A binder for this site must cover nonpolar side chains while accommodating the charged groups and exposed backbone around them. The target is a nuclear transport factor 2 family protein from a Betaproteobacteria bacterium, and the binder is a helical miniprotein of 64 residues. All structures and binding effects are model predictions, not experimental findings.

Target sequence: MPHSLADKQAINDLVSRYNMAMDHAQANDWADTFTGDGELNIDGKTIAKGRAALVAMVENAAKGTYRGRHWVCNALIDGEGDTARLRMYVLSFNIVEGITPRVMGEYDDKLVRVNSEWKFKQRNITFVAGKSGIVR

Starting binder sequence: SPYDQDIRNWVRGMKELDPEALAKAVYMQFGPDALRTPAFKQAMREQYGMTDEEIDRVVRKVLR

Here is the predicted structure of the unmutated complex.
């Protein structure tokens, strides 16, 4: 079955919940955007897999004064039925002392619909550009 | 760095990651400059017993 407009809207809502929860240090809300065995990968390296590891990613950030915001765009949704591939750009900022760039990256995600809810099964992040002398 | 204590606190909570995974996670959470802070490097020494050369190698790999 091709994805409906409601599916595409729900996937965009999922992305918003992920970013809002991360940016506001809401660890359980953030982990809820993943399946129970969901994983977060960066340049092919698994950073967190499963709920406990996902919660820890955000829960530990909540203990500090660190603050940031994520901006995402260019959502491409492929696939059909109860699975989807989502590609996006991300730009994140530190907002503690003004607005300064943190990461420019790309997402390549595997999504599944479980109990009428879309969730990240896998989020794969590629760092595209950074600071501090990364040379191509 | 204005994030030094936040970096130290966050890294202590992520003890189960190997050094490369930790560095990538710190990059994601704080940006690439965080990998060059004294706070991050001290955490790598304390948590993994790494030398400065070993830390620099991991940082170069992650920032490549």
């Amino acid at each position: 079955m091709p994805h409906s407009l409601a599916d595409k809207q729900a996937i965009n809502d999922l992305v918003s919940r992920y970013n809002m929860a991360m940016d506001h240090a809401q660890a359980n809300d953030w982990a809820d955007t993943f399946t129970g065995d969901g994983e977060l990968n960066i340049d092919g390296k698994t950073i967190a897999k499963g709920r406990a590891a996902l919660v820890a990613m955000v829960e530990n950030a909540a203990k500090g004064t660190y603050r940031g915001r994520h901006w995402v765009c260019n959502a491409l949704i492929d696939g059909e039925g109860d699975t989807a591939r989502l590609r996006m750009y991300v730009l994140s900022f530190n907002i503690v002392e003004g607005i300064t760039p943190r990461v420019m990256g790309e997402y390549d995600d595997k999504l599944v619909r479980v109990n009428s809810e879309w969730k990240f099964k896998q989020r794969n992040i590629t760092f595209v550009a950074g600071k501090s002398g990364i040379v191509r | 760095s204005p994030y030094d204590q936040d970096i130290r606190n966050w890294v202590r909570g992520m003890k189960e990651l190997d050094p490369e995974a930790l560095a990538k996670a710190v990059y994601m959470q704080f940006g690439p400059d965080a990998l060059r802070t004294p706070a991050f490097k001290q955490a790598m020494r304390e948590q993994y017993g790494m030398t400065d050369e070993e830390i620099d190698r991991v940082v170069r790999k992650v920032l490549r």

Each trial makes replacements in the incumbent, the best binder so far, and is compared with it.

Trial 1 introduces Met14Tyr and Ala25Val, and the predicted grip on the target is much looser. The binder's loop residue 14 keeps target Met57 but loses Ala56, while Val25, in the second helix, settles against target Ile47. Binder Trp10 and Gly13 lose their hydrogen bonds, suggesting that added bulk displaces the first helix.

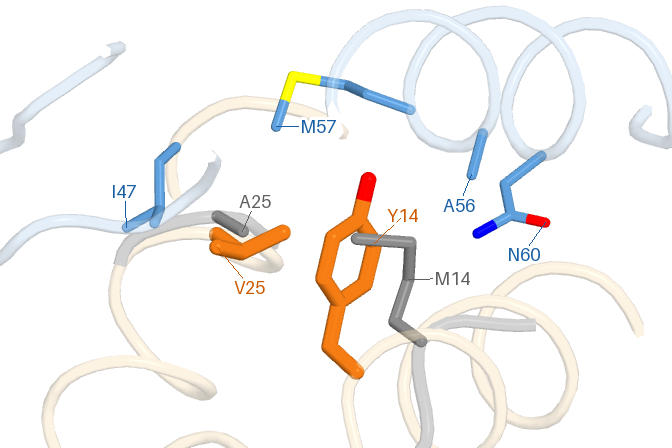
Met14Tyr and Ala25Val near target Ile47, Ala56, Met57 and Asn60, with old side chains gray, new ones orange and target residues blue. Here and below, any dashes link polar atoms that lie close in one sampled model; the text counts only contacts that most of the models share.

In trial 2, Met28Phe and Gln29Met are expected to raise affinity. In the binder's second helix, Phe28 retains target Leu40, Ile42 and Met57 and exchanges Phe127 for Met22 and Ile125. Met29 keeps a backbone hydrogen bond to target Arg102, loses that to Tyr66 and adds packing against Met22 and Met57. The pair probably fills this nonpolar region better, and both replacements enter the incumbent.

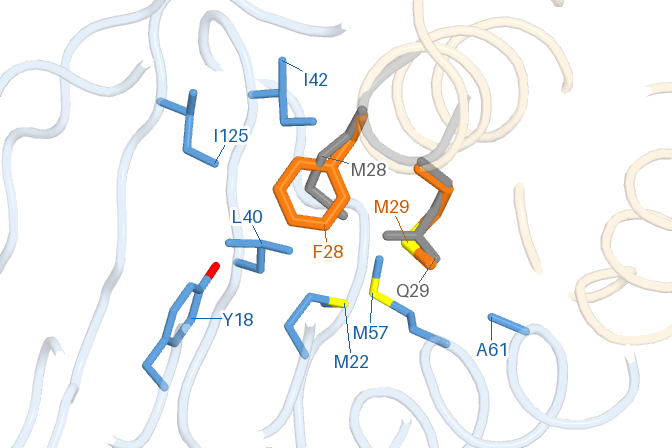
Met28Phe and Gln29Met with target Met22, Leu40, Ile42, Met57 and Ile125.

In trial 3, Met14Glu with Phe30Ile is predicted to weaken binding severely. The binder's methionine lay against target Ala56 and Met57, and its phenylalanine against Tyr66. A charge on a nonpolar patch could be costly, but the variant has no reliable placement from which to judge.

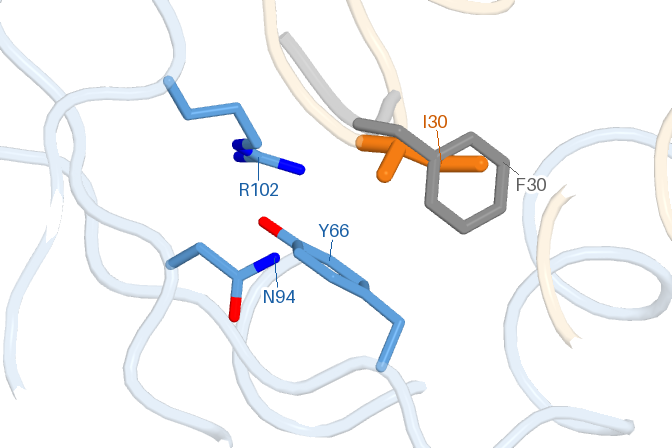
Phe30Ile with target Tyr66, Asn94 and Arg102.

Trial 4 combines Pro2Leu with Ala25Val, giving a much looser modelled grip. Near the binder's amino terminus, residue 2 leaves target Val96 and Glu97 for Thr65. Val25 touches target Ile47, as alanine already does, and binder Trp10 again loses its hydrogen bond to the target's Met57 backbone.

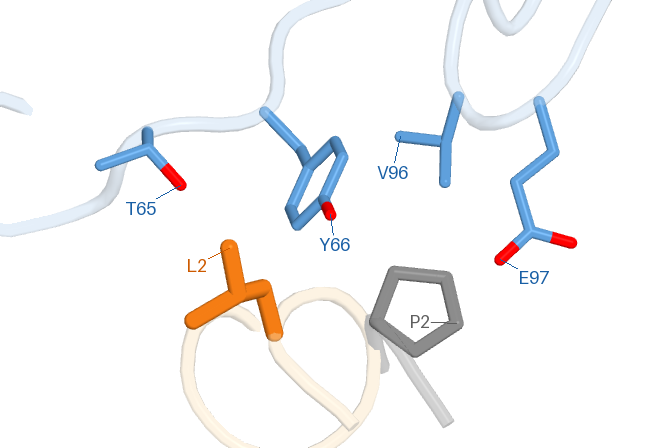
Pro2Leu with target Thr65, Tyr66, Val96 and Glu97.

In trial 5, Ala25Val and Met29Phe are expected to lower affinity sharply. Binder Phe29 adds target Ala61 and Tyr66 to the methionine's partners, yet the Trp10 hydrogen bond disappears once more. Val25 is common to all three variants showing this loss, so its branched side chain may fit poorly, although it is never tested alone.

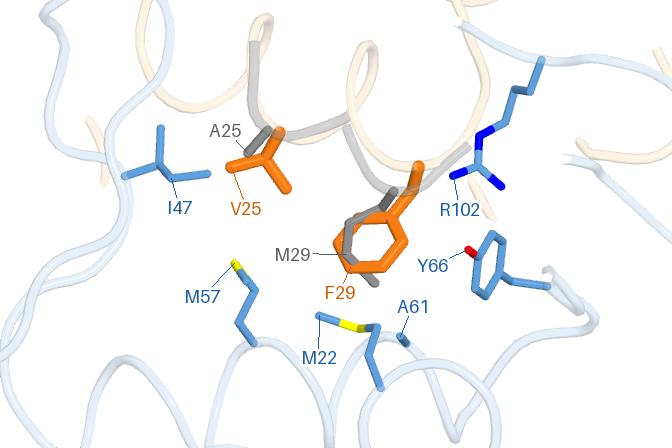
Met29Phe and Ala25Val with target Met22, Ile47, Met57, Ala61 and Tyr66.

In trial 6, Tyr3Phe, Asp6Ala and Asp18Ile are predicted to weaken binding greatly. No dependable complex emerges. Binder Tyr3 had only marginal contact, but Asp6 hydrogen-bonded to the target backbone at Thr65 and Tyr66, and Asp18 formed a salt bridge with target Lys45. Nonpolar side chains can supply neither interaction.

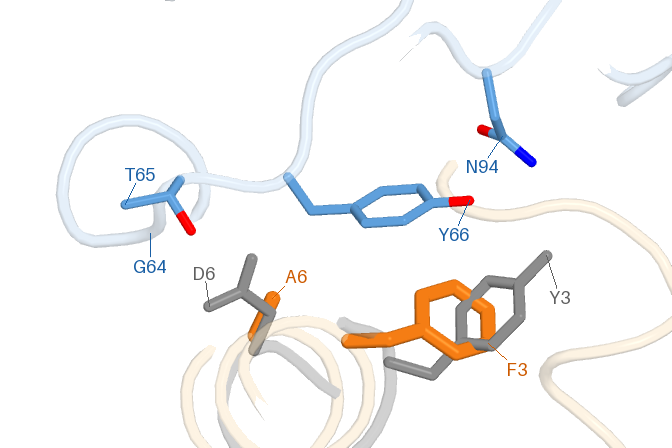
Tyr3Phe and Asp6Ala with target Gly64, Thr65, Tyr66 and Asn94.

Trial 7 introduces Asp18Asn, Tyr27Asn and Phe30Asn, and the computed grip is far looser. The binder gives up the charge facing target Lys45 and the rings that covered Val103, Phe127 and Tyr66. Small neutral amides are probably poor substitutes, but the binding geometry is too uncertain to tell.

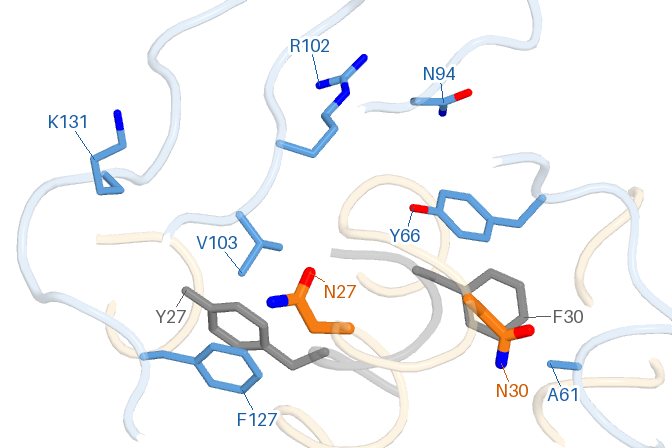
Tyr27Asn and Phe30Asn with target Tyr66, Val103 and Phe127.

In trial 8, Tyr3Arg and Met29Gln are expected to reduce affinity substantially. Binder Arg3 gains packing against target Tyr66. The restored Gln29 keeps the backbone bond to target Arg102 but loses Met22 and Met57, consistent with a preference for nonpolar packing there.

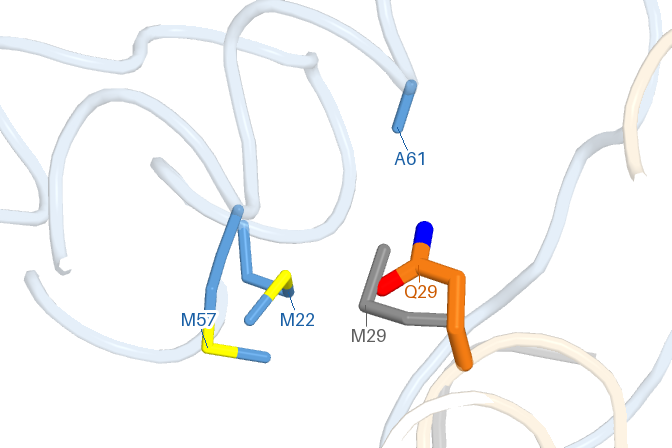
Met29Gln with target Met22, Met57 and Ala61.

In trial 9, Lys24Ala with Tyr27His is predicted to weaken binding. Binder Ala24 still touches target Ile42 but loses Lys45 and the salt bridge to Asp43. His27 keeps target Phe127 while giving up Val103 and a hydrogen bond to the Ala129 backbone. The smaller side chains apparently cover these strands less well.

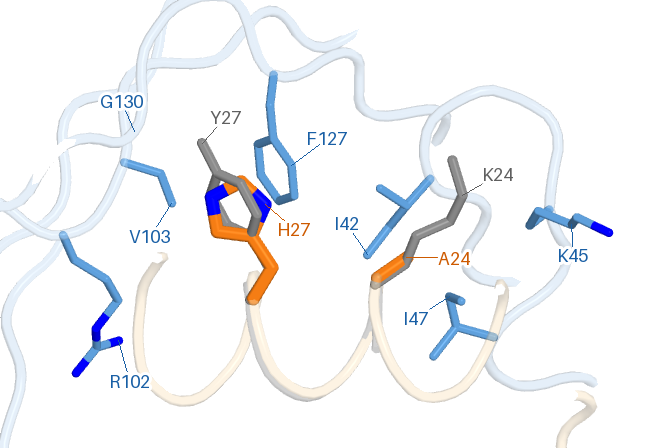
Tyr27His and Lys24Ala with target Ile42, Lys45, Val103 and Phe127.

Trial 10 combines Tyr3His, Asp6Leu and Met29Ser, and the predicted grip is much looser. Binder His3 only grazes the target, and Leu6 trades hydrogen bonds to the target's loop for packing against Tyr66. Ser29 no longer reaches target Met22 or Met57, so both polar and nonpolar losses may contribute.

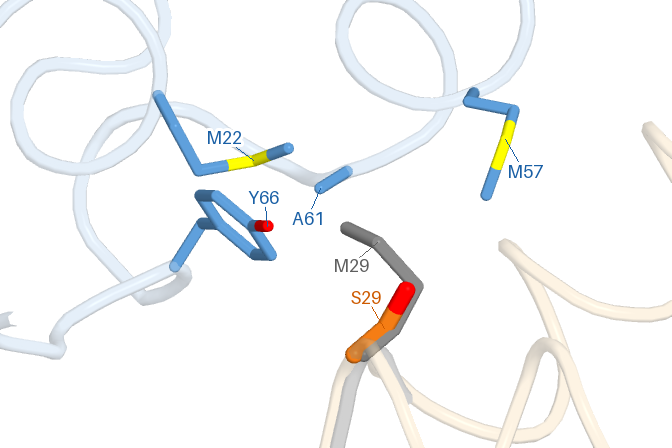
Met29Ser with target Met22, Met57, Ala61 and Tyr66.

In trial 11, Phe30Glu, Arg36Leu and Arg64Gln are expected to lower affinity greatly. Binder Glu30 loses target Tyr66 and the backbone bond to Asn94, and merely brushes Arg102. The two binder arginines had little or no target contact and their replacements have none that persists, making the lost ring the likeliest explanation.

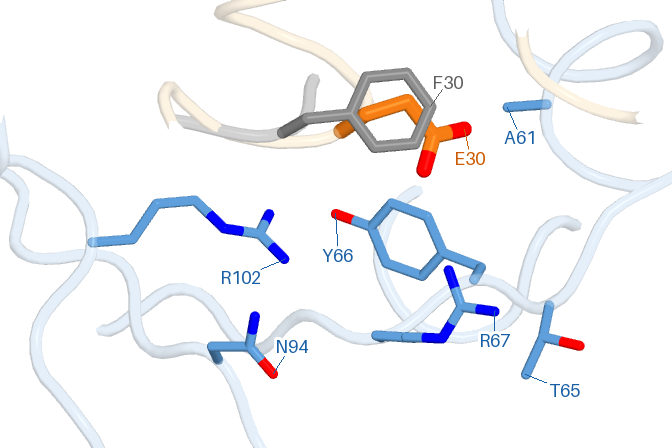
Phe30Glu with target Tyr66, Asn94 and Arg102.

In trial 12, Phe30Ala and Leu63Glu are predicted to weaken binding markedly. Binder Ala30 preserves the backbone bond to target Asn94 but loses Tyr66. In the binder's last helix, Glu63 gives up leucine's packing against target Lys131 and Ser132 and its backbone bond to Ser132. No compensating salt bridge appears.

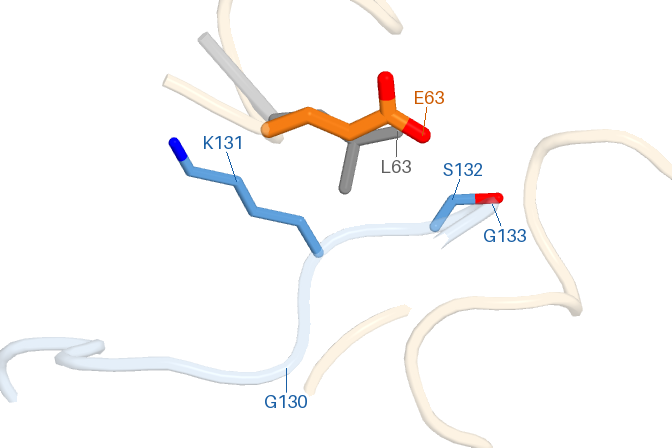
Leu63Glu with target Gly130, Lys131, Ser132 and Gly133.

Trial 13 introduces Lys24Arg, Tyr27Leu and Phe30Leu, giving a looser modelled grip. Binder Arg24 reproduces the lysine's contacts. Leu27 keeps target Phe127 and gains Lys131 but loses Val103 and the Ala129 bond, while Leu30 keeps target Tyr66 without the Asn94 bond. These contacts do not single out a cause.

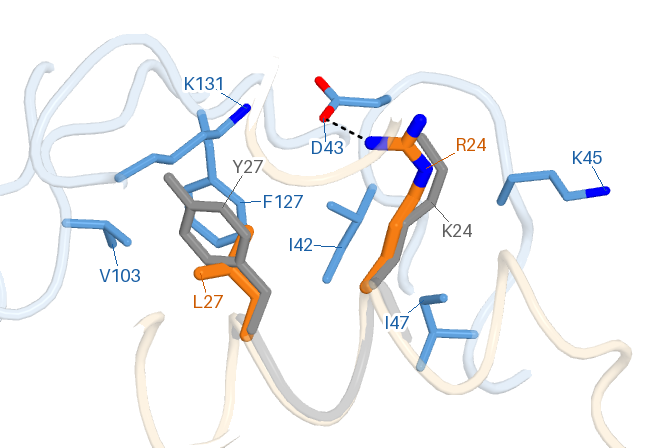
Lys24Arg and Tyr27Leu with target Ile42, Asp43, Lys45, Phe127 and Lys131.

In trial 14, Asp6Gln, Lys24Asp and Pro32Tyr are expected to lower affinity sharply. Binder Gln6 still hydrogen-bonds to the target backbone, now at Ala61 and Tyr66, and residue 32, in the third helix, moves from target Arg102 to Gly133. Binder Asp24 puts a negative charge beside target Asp43, probably turning attraction into repulsion.

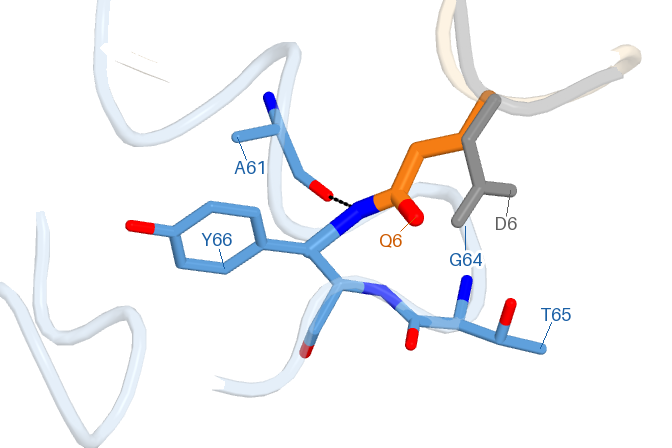
Asp6Gln with target Ala61, Gly64, Thr65 and Tyr66.

In trial 15, Tyr3Ile with Gly13Thr is predicted to leave binding essentially unchanged. Binder residue 3 remains peripheral. Thr13 packs against and hydrogen-bonds to target Asn60, which glycine bound through its backbone, perhaps offsetting contacts lost by binder Pro2 and Met14. The incumbent stays.

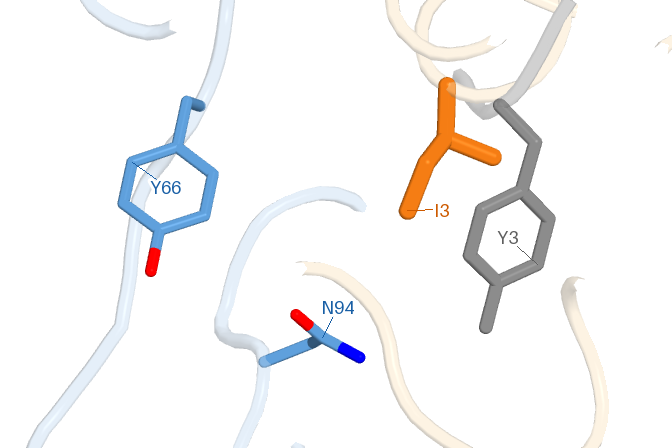
Tyr3Ile with target Tyr66 and Asn94.

Trial 16 combines Trp10Phe, Lys24Tyr and Tyr27Leu, and the computed grip is tighter. Binder Phe10 retains target Met57, Asn60 and Ala61 without tryptophan's hydrogen bond. Tyr24 lies across target Ile42, Asp43 and Lys45 without a salt bridge, and Leu27 keeps only Phe127. Binder Phe28 now also reaches target Trp30 and Ile47, suggesting that better packing outweighs the lost polar bonds. All three replacements are carried forward, with their individual effects unresolved.

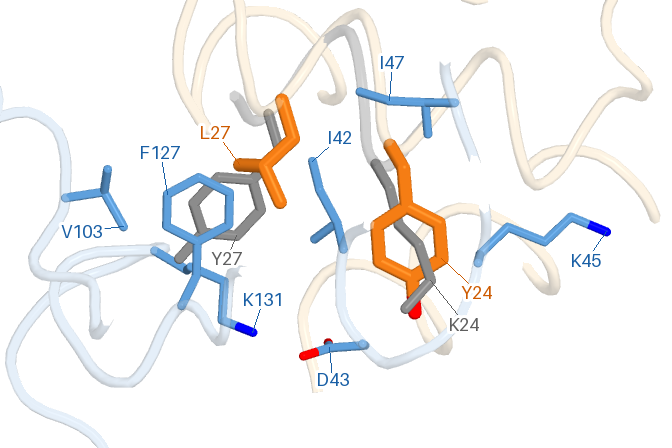
Lys24Tyr and Tyr27Leu with target Ile42, Asp43, Lys45 and Phe127.

In trial 17, Tyr3Arg and Tyr24Gly are expected to reduce affinity greatly. Binder residue 3 has no persistent contact before or after. Gly24 abandons target Asp43 and Lys45 and scarcely meets Ile42, and glycine may also destabilize the binder's second helix.

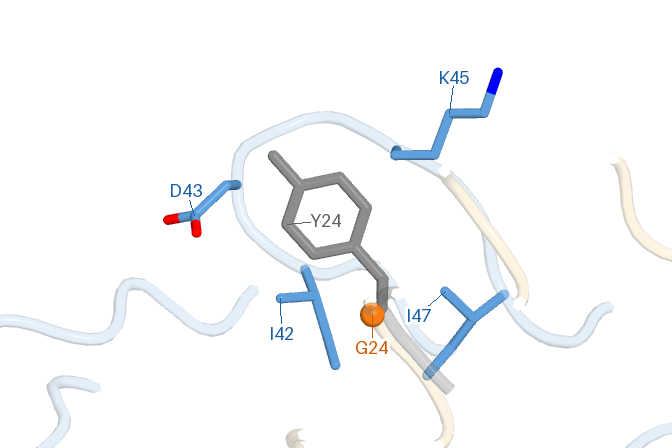
Tyr24Gly with target Ile42, Asp43, Lys45 and Ile47.

In trial 18, Leu27Ile and Phe28Val are predicted to weaken binding. Binder Ile27 retains target Phe127. Val28 keeps target Ile42 and Met57 and gains Phe127 and a backbone bond to Arg102, but loses Met22, Trp30, Leu40, Ile47 and Ile125. Valine appears too short to fill the pocket.

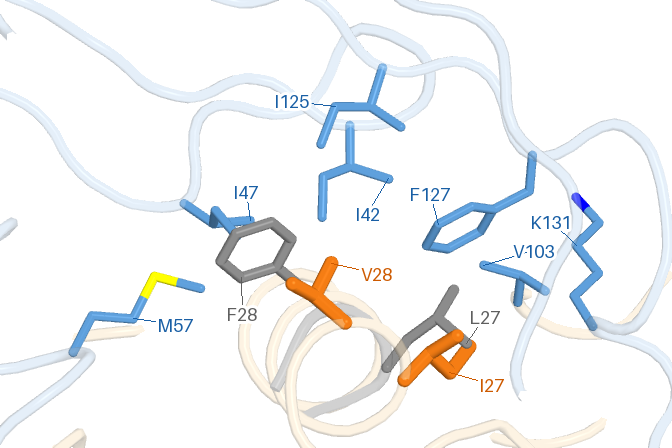
Phe28Val and Leu27Ile with target Ile42, Ile47, Met57, Ile125 and Phe127.

Trial 19 introduces Leu22Met and Pro38Glu, giving a tighter predicted grip. Neither position, in the binder's second and fourth helices, has lasting target contact before or after, so direct interactions do not explain the gain. Elsewhere, binder Tyr3 gains hydrogen bonds to target Asn94 and the Arg67 backbone, Pro2 regains target Val96, and Gly13 loses its bond to target Asn60. Both replacements are retained.

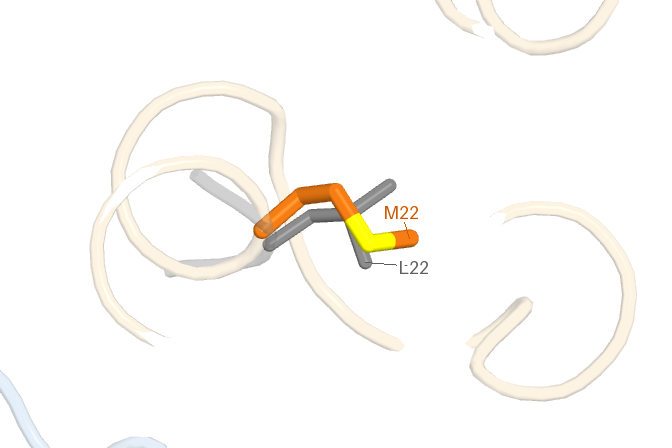
Leu22Met in the binder, with no target residue close enough to be drawn.

This incumbent is the best design overall, with a confidently modelled interface and much stronger predicted binding than the start. It carries Trp10Phe, Leu22Met, Lys24Tyr, Tyr27Leu, Met28Phe, Gln29Met and Pro38Glu.

Final binder sequence: SPYDQDIRNFVRGMKELDPEAMAYAVLFMFGPDALRTEAFKQAMREQYGMTDEEIDRVVRKVLR

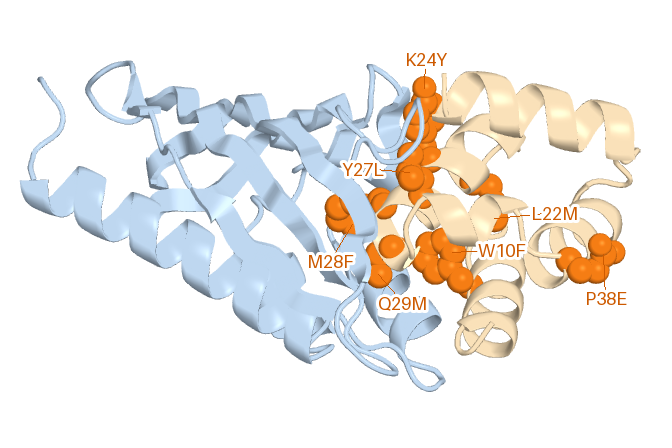
The final complex, with the target pale blue, the binder pale orange and side chains that differ from the start as orange spheres.

The predictions favor a nonpolar core supplied by the binder's second helix: an aromatic ring at position 28 in the pocket lined by target Met22, Trp30, Leu40, Ile42, Ile47, Met57 and Ile125, and methionine at 29 against target Met22, Met57 and Ala61. Around this core, they favor binder Tyr24 across target Ile42, Asp43 and Lys45, and Leu27 against target Phe127. Binder Phe10, Met14 and Phe30 cover the target helix spanning Ala56 to Ala61, and binder Leu63 meets target Lys131. At the polar edges, the preferred design keeps binder Asp6 against the target's loop backbone and binder Asp18 opposite target Lys45.

The predictions disfavor valine at binder positions 25 and 28, polar residues or phenylalanine at 29, and small or acidic residues at 24. They also disfavor glutamate at 14 or 63 and every tested replacement of binder Asp6, Asp18 and Phe30. Because each trial changes several residues, these preferences are inferences from combinations, firmest where the same pattern recurs.